# Redesigning a nanobody against phosphopantothenoylcysteine decarboxylase

The target was phosphopantothenoylcysteine decarboxylase from Streptophytina: MQTKQVNVSPRKPHILLAASGSVAAIKFSNICRCFCEWAEINEVATKASLHFIDRASLPKDVTLCTDEDEWSSWKKIGDSVLHIELRRWADIMIIAPLSANTLAKIACGLGDNLLTCIVRAWDYNKPLFVAPAMNTFMWNNPFSERHLMSIDELGISIIPPISKSLACGDYGNGAMAEPSQIYSTVRLF

The starting binder was a 120-residue nanobody: QVQLQESGGGLVQPGGSLRLSCAASGFTFSWYWMNWVRQAPEKGLEWVSAISQYGGNKYYKDSVKGRFTVSRDNAKNTLYLQMNSLKPEDAAQYYCAKSLGPGGLGLDYRGQGTQVTVSS

This is the structural model for those sequences.
Amino acid sequence: MQTKQVNVSPRKPHILLAASGSVAAIKFSNICRCFCEWAEINEVATKASLHFIDRASLPKDVTLCTDEDEWSSWKKIGDSVLHIELRRWADIMIIAPLSANTLAKIACGLGDNLLTCIVRAWDYNKPLFVAPAMNTFMWNNPFSERHLMSIDELGISIIPPISKSLACGDYGNGAMAEPSQIYSTVRLF
Amino acid sequence: QVQLQESGGGLVQPGGSLRLSCAASGFTFSWYWMNWVRQAPEKGLEWVSAISQYGGNKYYKDSVKGRFTVSRDNAKNTLYLQMNSLKPEDAAQYYCAKSLGPGGLGLDYRGQGTQVTVSS
Repeated sequence: MQTKQVNVSPRKPHILLAASGSVAAIKFSNICRCFCEWAEINEVATKASLHFIDRASLPKDVTLCTDEDEWSSWKKIGDSVLHIELRRWADIMIIAPLSANTLAKIACGLGDNLLTCIVRAWDYNKPLFVAPAMNTFMWNNPFSERHLMSIDELGISIIPPISKSLACGDYGNGAMAEPSQIYSTVRLF
Repeated sequence: QVQLQESGGGLVQPGGSLRLSCAASGFTFSWYWMNWVRQAPEKGLEWVSAISQYGGNKYYKDSVKGRFTVSRDNAKNTLYLQMNSLKPEDAAQYYCAKSLGPGGLGLDYRGQGTQVTVSS
């Protein structure tokens, strides 16, 4: 084994980190920080998730893309399409949090915003992870199970939520996995 | 409290078949990847197969591909392993385990296991 090959680094993985509309998006900057030393990151946020994301807490060198950015970047036929550029750039996509609404859109193949357009155009030879974040009533809804089955069949990796056994199954069940668990799951894939 | 109970092992001749079952309780079964692992005498623990939460993704150790089929029934909280064309090297104590994903993070096996013996 040559000790000198430590001077040859493969390029960092390109991670597209996305947030949809859940209060769990408060943790989005923490998730981003977990990956920053290992990977190059571009971020995507739905309009609803922007209410919860503290942009000032995001790492300075990470670009956050929104629906507004896609509309403003396309002026004529032949211009770059942001969701295609991001899907081509990414080695791995992570949606954390995944809201019940965005889950439904993905499961049904809807492409009505930047995030869902990227997923609609996604190359499933590349990993796509989701960390669901729903309240107990949404988790128990029959549509949630059907939609989770649909995305599992597409090859999307579902990161298990946190369970609180003492919550009697009503409150706290289905909370998004901790940022460190999301990081560990992606790293070990 | 997580409980995993394996069954369906036994003695078969080479080329025979067995179907293992794993009854799960004490956790939300559909939230986790499920795995089969095995241990032969004087050997370490060997990963065999994994299945995603709803069965959309299935993975196998190369030596069992085409012979073993993993499946799950979330309504019954049960994991299965259909083992066909059994070989002497498949003889082992088989355990089921839950995990957070196919990479084995949080691999949790607590059952007694079920013995598979292959002899002529």

The nanobody's CDR2 loop sat against a target helix, hydrogen-bonding to Asp152 there and to Ile158 on a nearby strand. CDR1 lay over the target's Pro160 and Pro161, while CDR3 reached the stretch from Ser184 to Phe189. Numbering is sequential along each chain, with no antibody scheme applied. All structures and outcomes here were computed, and none was measured.

1. The first mutant combined Gln53Tyr, Tyr54His and Gly55Ser in CDR2 with Gly103Met in CDR3. On the target, Gln53 had bonded to the Ile158 backbone, Tyr54 had covered the helix around Leu148, Gly55 had bonded to Asp152, and Gly103 had grazed Leu188. The mutant ranked far lower than the start and could not be placed reliably. Disrupting CDR2 was a plausible cause, though no single change could be blamed.

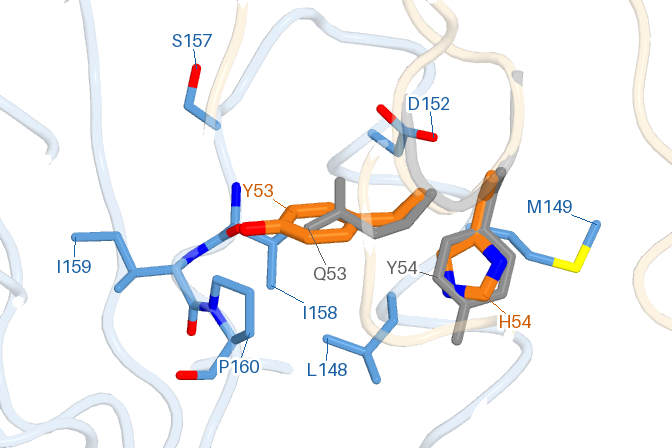
Tyr54His and Gln53Tyr laid onto the earlier pose near Leu148, Asp152 and Ile158, with old side chains gray, new ones orange and target residues blue. In every panel, a dashed line is a polar contact in that particular model; the text follows the consensus of the predictions, so the two can differ.

2. Leu105Phe enlarged a CDR3 residue that rested on the target's Ser184, Thr185 and Leu188. The ranking hardly moved, and the starting design stayed. Phenylalanine met the same residues, suggesting that this surface accepted either hydrophobic shape.

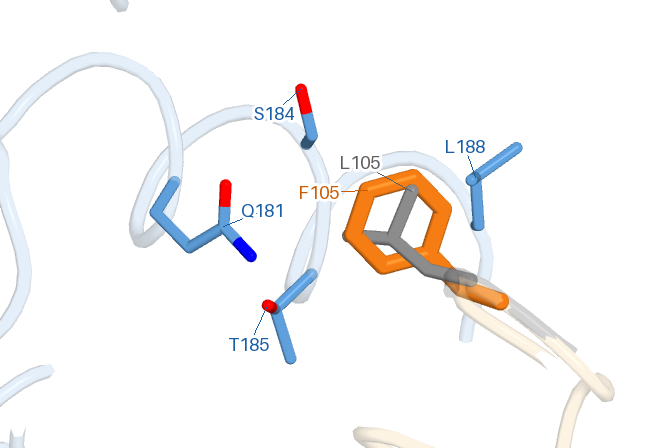
Leu105Phe beside the target's Ser184, Thr185 and Leu188.

3. Asn57Gln lengthened a CDR2 side chain that hydrogen-bonded to the target's Asp152 and its backbone. By the model, this mutant was more likely to bind, and it became the best design so far. Gln57 kept those bonds, added one to the target's Ile156 backbone and lay against Gly155. The extra methylene probably brought the amide within reach of that loop.

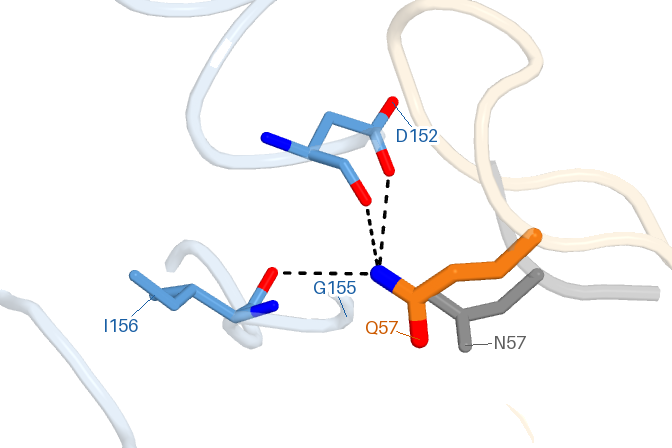
Asn57Gln with the target's Asp152, Gly155 and Ile156.

4. Tyr54Ile replaced the CDR2 ring lying across the target's Leu148, Met149, Asp152 and Ile158, at a position whose backbone also bonded to Asp152. It ranked far lower than the best design so far, and no dependable pose emerged. A shorter, branched side chain probably could not cover the helix as the flat ring had.

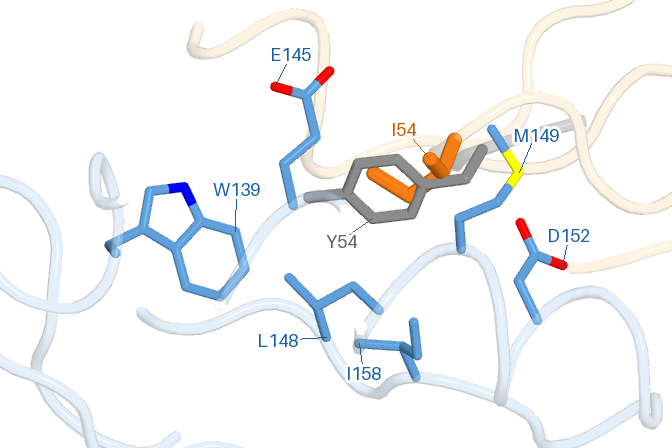
Tyr54Ile near the target's Leu148, Met149, Asp152 and Ile158.

5. Pro102Gly removed a CDR3 ring that touched the target's Phe189. The model found binding about equally likely, so proline stayed. Glycine made no lasting contact, and the binder's Trp31 lost the target's Ser163, suggesting that neither contact contributed much.

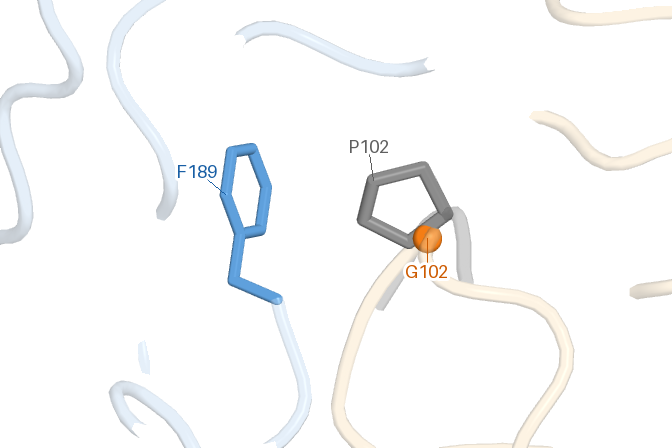
Pro102Gly beside the target's Phe189.

6. Gln57His exchanged the amide bonded to the target's Asp152 and Ile156 for a ring. This mutant ranked lower and was dropped. Histidine kept the contacts with Gly155 and Ile156 but lost the bonds to Asp152, perhaps because its rigid ring could not bridge helix and loop.

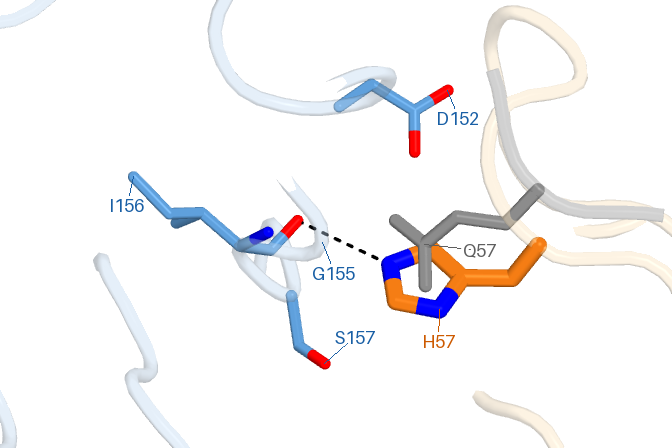
Gln57His with the target's Asp152, Gly155 and Ile156.

7. Trp31Tyr in CDR1 came with Gly101Leu, Gly103Ser and Gly106Glu in CDR3. Trp31 had rested on the target's Pro161, Ile162 and Ser163, while the glycines had no stable partners. The mutant ranked higher, and all four changes were carried forward. In a shifted pose, Tyr31 hydrogen-bonded to the target's Trp139 and packed against it, Pro160 and Pro161. Leu101 met the target's Thr185 and Leu188, Glu106 also reached Leu188, and Ser103 stayed free. Both the new bond and the added packing may have helped.

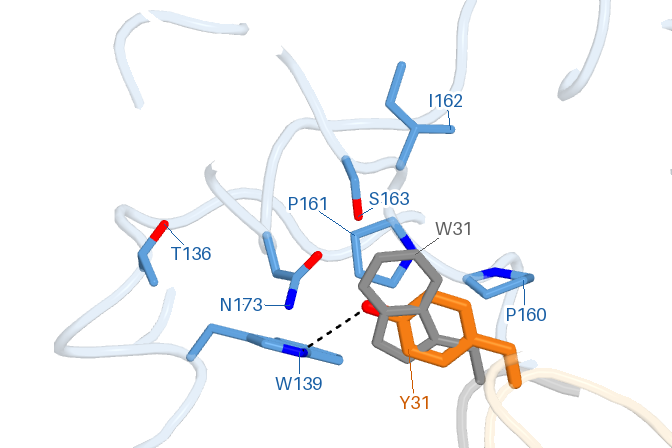
Trp31Tyr among the target's Trp139, Pro160, Pro161 and Ser163.

8. Pro102Gly and Leu105Phe returned together. Pro102 still touched the target's Phe189, but Leu105 now only brushed Leu188. The pair made binding more likely, by the model, and gave a new best design so far. The pose shifted again, with Phe105 against the target's Met1 and Gln2 and Gly102 skimming Pro160. The binder's Ser103 bonded to the target's Ile158 backbone, its Trp33 reached Phe189 and its Leu101 reached Ser184, while its Leu100 left Pro160. Each change had been neutral alone, so the gain seemed to depend on their pairing, the remodelled loops, or both.

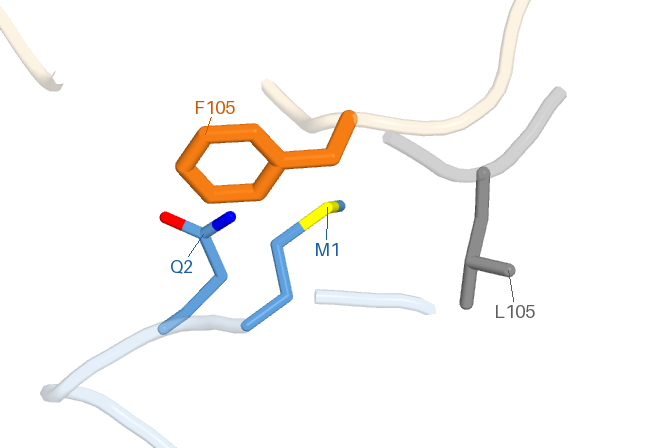
Leu105Phe near the target's Met1 and Gln2, with the old binder laid onto the new pose.

9. Tyr31Met, Tyr54His, Gly56Lys and Gly102Phe spanned all three loops. On the target, Tyr31 had bonded to Trp139, Tyr54 had covered the helix, the Gly56 backbone had bonded to Asp152, and Gly102 had grazed Pro160. The mutant ranked far lower and had no trustworthy placement. Losing both tyrosines may have been costly, as may adding bulk at the glycines.

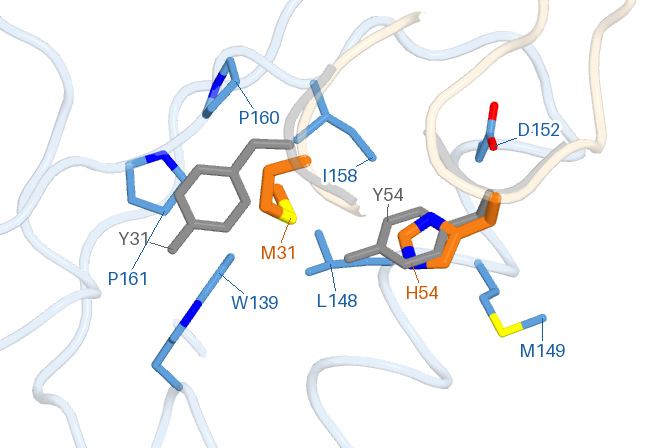
Tyr54His and Tyr31Met with the target's Trp139, Leu148, Asp152 and Pro160.

10. Thr28Asp put a negative charge at a CDR1 position with no regular target contact. It ranked about level and was not kept. Aspartate found no partner either, which probably explained the indifference, although the binder's Phe105 lost the target's Gln2.

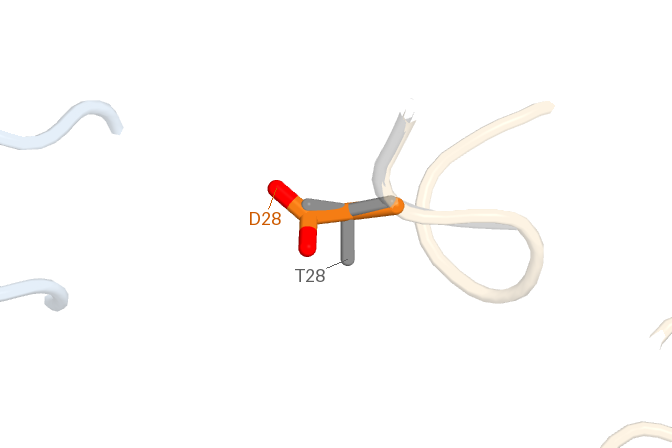
Thr28Asp, with no target residue close enough to draw.

11. Ser103Met replaced the small CDR3 residue bonded to the target's Ile158 backbone. The model judged it less likely to bind. Methionine made no steady contact, and the pose moved: the binder's Leu100 and Leu101 found new packing, but its Trp33 left the target's Phe189. A long side chain without a hydroxyl apparently did not suit this polar spot.

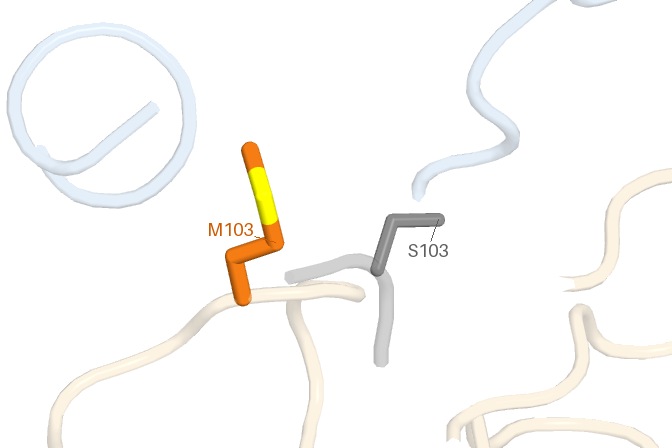
Ser103Met, with the old binder laid onto the new pose and no target residue near enough to draw.

12. Tyr31Leu, Gln57Arg, Ser103Gly and Glu106Gly altered residues whose target partners included Trp139, Asp152, Ile158 and Leu188, respectively. The combination ranked far lower. Arg57 formed a salt bridge with Asp152 but lacked the bond to the target's Ile156. Leu31 touched the target's Ile159 and Pro160 without reaching Trp139, neither glycine held a contact, and in the shifted pose Tyr54 lost the target's Glu145 and Met149. The salt bridge apparently could not offset these scattered losses.

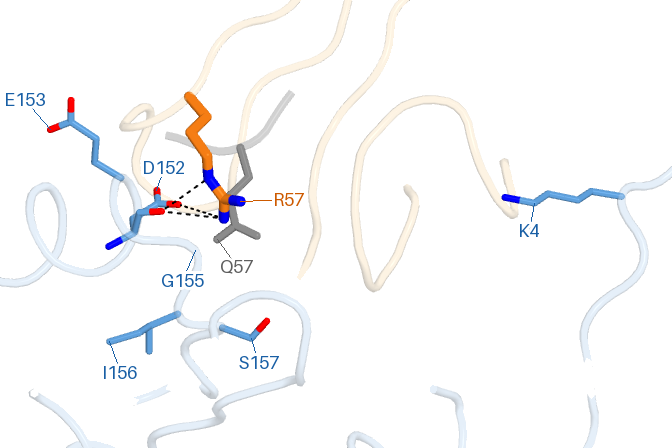
Gln57Arg beside the target's Asp152, Glu153, Gly155 and Ile156.

13. Gly56Asn and Gln57His changed residues bonded to the target's Asp152, while Leu101Asp and Phe105Ser changed those resting on its Ser184, Thr185 and N-terminus. Binding became far less likely, by the model, and no reliable pose formed. Gln57His had already hurt alone, and making two hydrophobic residues polar may have compounded the damage.

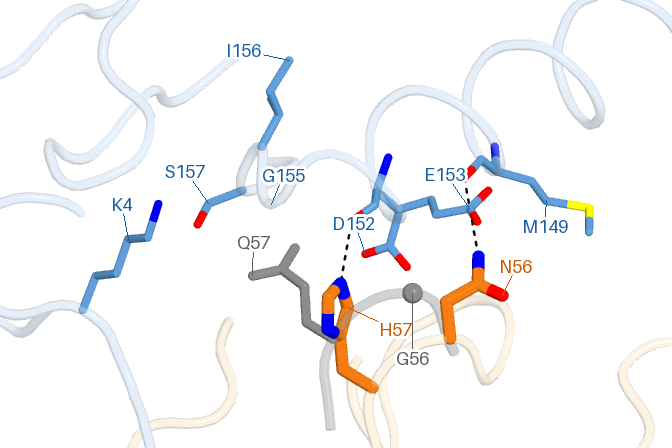
Gln57His and Gly56Asn near the target's Asp152, Gly155 and Ile156.

14. Ser103Gly removed the side chain at the position bonded to the target's Ile158 backbone. This mutant ranked lower. The bond vanished, the pose shifted, and the binder's Trp33 again left the target's Phe189. Since both glycine and methionine fell short, the missing hydroxyl was a likelier explanation than size.

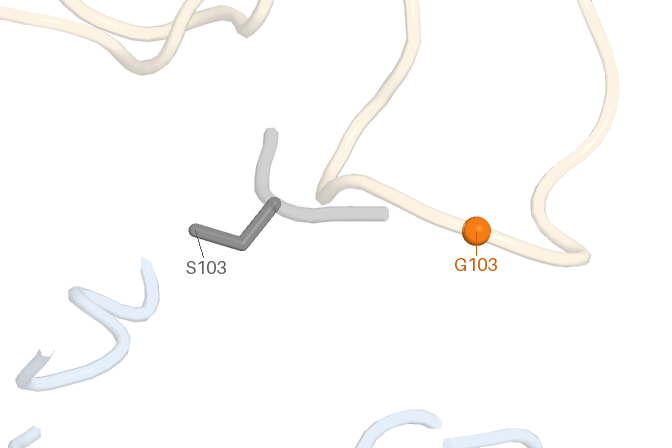
Ser103Gly, with the old binder laid onto the new pose and no target residue within drawing range.

15. Trp33Phe, Ser52His, Gln53Ile and Ser103Tyr came together. On the target, Trp33 had touched Phe189, Ser52 had bonded to Asp152, and Gln53 and Ser103 had bonded to the Ile158 backbone. The mutant ranked far lower, with its position unresolved. Bulky or nonpolar replacements probably disrupted the hydrogen bonds, though their separate effects were unknown.

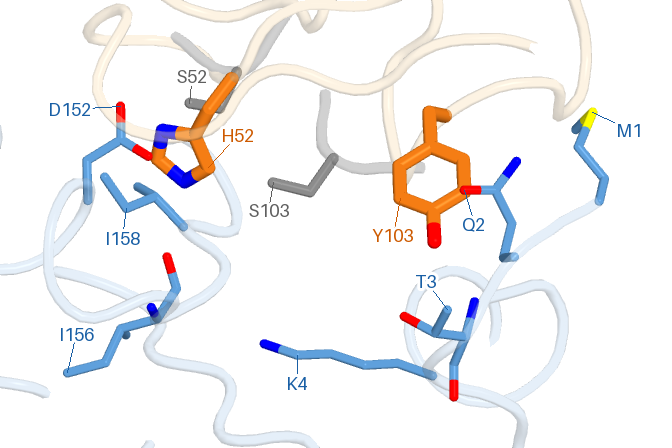
Ser103Tyr and Ser52His laid onto the earlier pose near the target's Asp152, Ile156 and Ile158.

16. Phe105Thr shrank the CDR3 residue lying against the target's Met1 and Gln2. By the model, it was less likely to bind. Threonine held no contact, and as the pose moved, the binder's Tyr31 and Trp33 lost their bond to the target's Trp139 and packing on Phe189, respectively. Despite new contacts from the binder's Leu100 and Leu101, the large ring seemed to support a better arrangement.

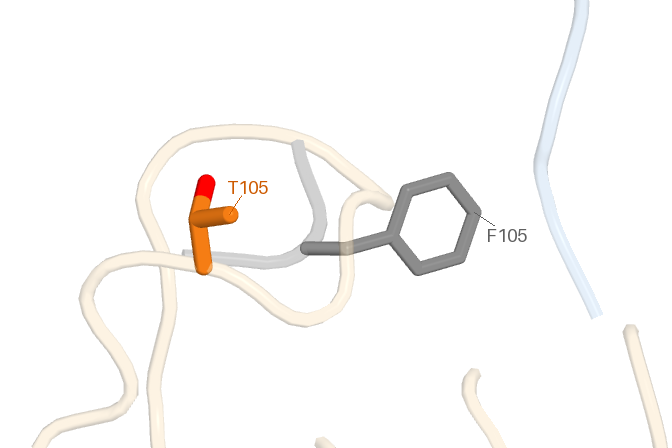
Phe105Thr, with the old binder laid onto the new pose and no target residue close enough to show.

The best design overall was mutant 8, which ranked far higher than the start and had a confidently predicted interface. It carried Trp31Tyr, Asn57Gln, Gly101Leu, Pro102Gly, Gly103Ser, Leu105Phe and Gly106Glu.

Its sequence was: QVQLQESGGGLVQPGGSLRLSCAASGFTFSYYWMNWVRQAPEKGLEWVSAISQYGGQKYYKDSVKGRFTVSRDNAKNTLYLQMNSLKPEDAAQYYCAKSLLGSGFELDYRGQGTQVTVSS

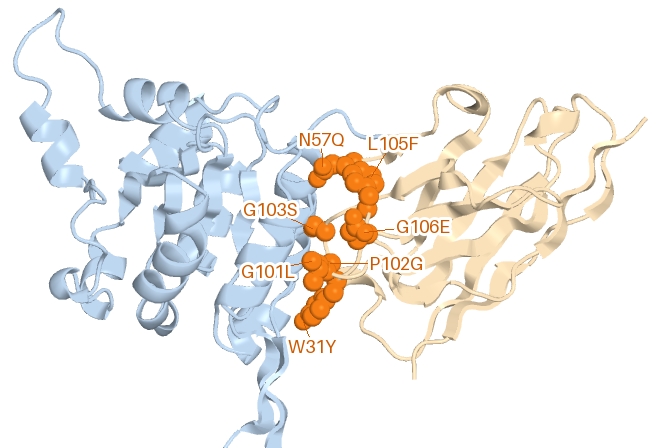
The final complex, with the target pale blue, the binder pale orange and side chains that differ from the start as orange spheres.

The predictions favored a binder that surrounded the target's Asp152 with hydrogen bonds, using Ser52, Gln57 and the backbone of positions 54 to 56. They preferred tyrosine's broad ring at 54 to cover the helix, and a long, flexible amide at 57 to reach the adjoining loop.

Beyond CDR2, they favored a small hydroxyl at 103, joining Gln53 on the target's Ile158 backbone, and a large aromatic at 105 against the target's N-terminus. The binder's Tyr31, Trp33, Leu101 and Glu106 widened the interface, though none was tested alone. The changes to avoid, by the model, were isoleucine at 54, histidine at 57, loss of the hydroxyl at 103 and threonine at 105. Every mutant that changed several CDR2 residues at once also ranked far lower, although each carried changes elsewhere too.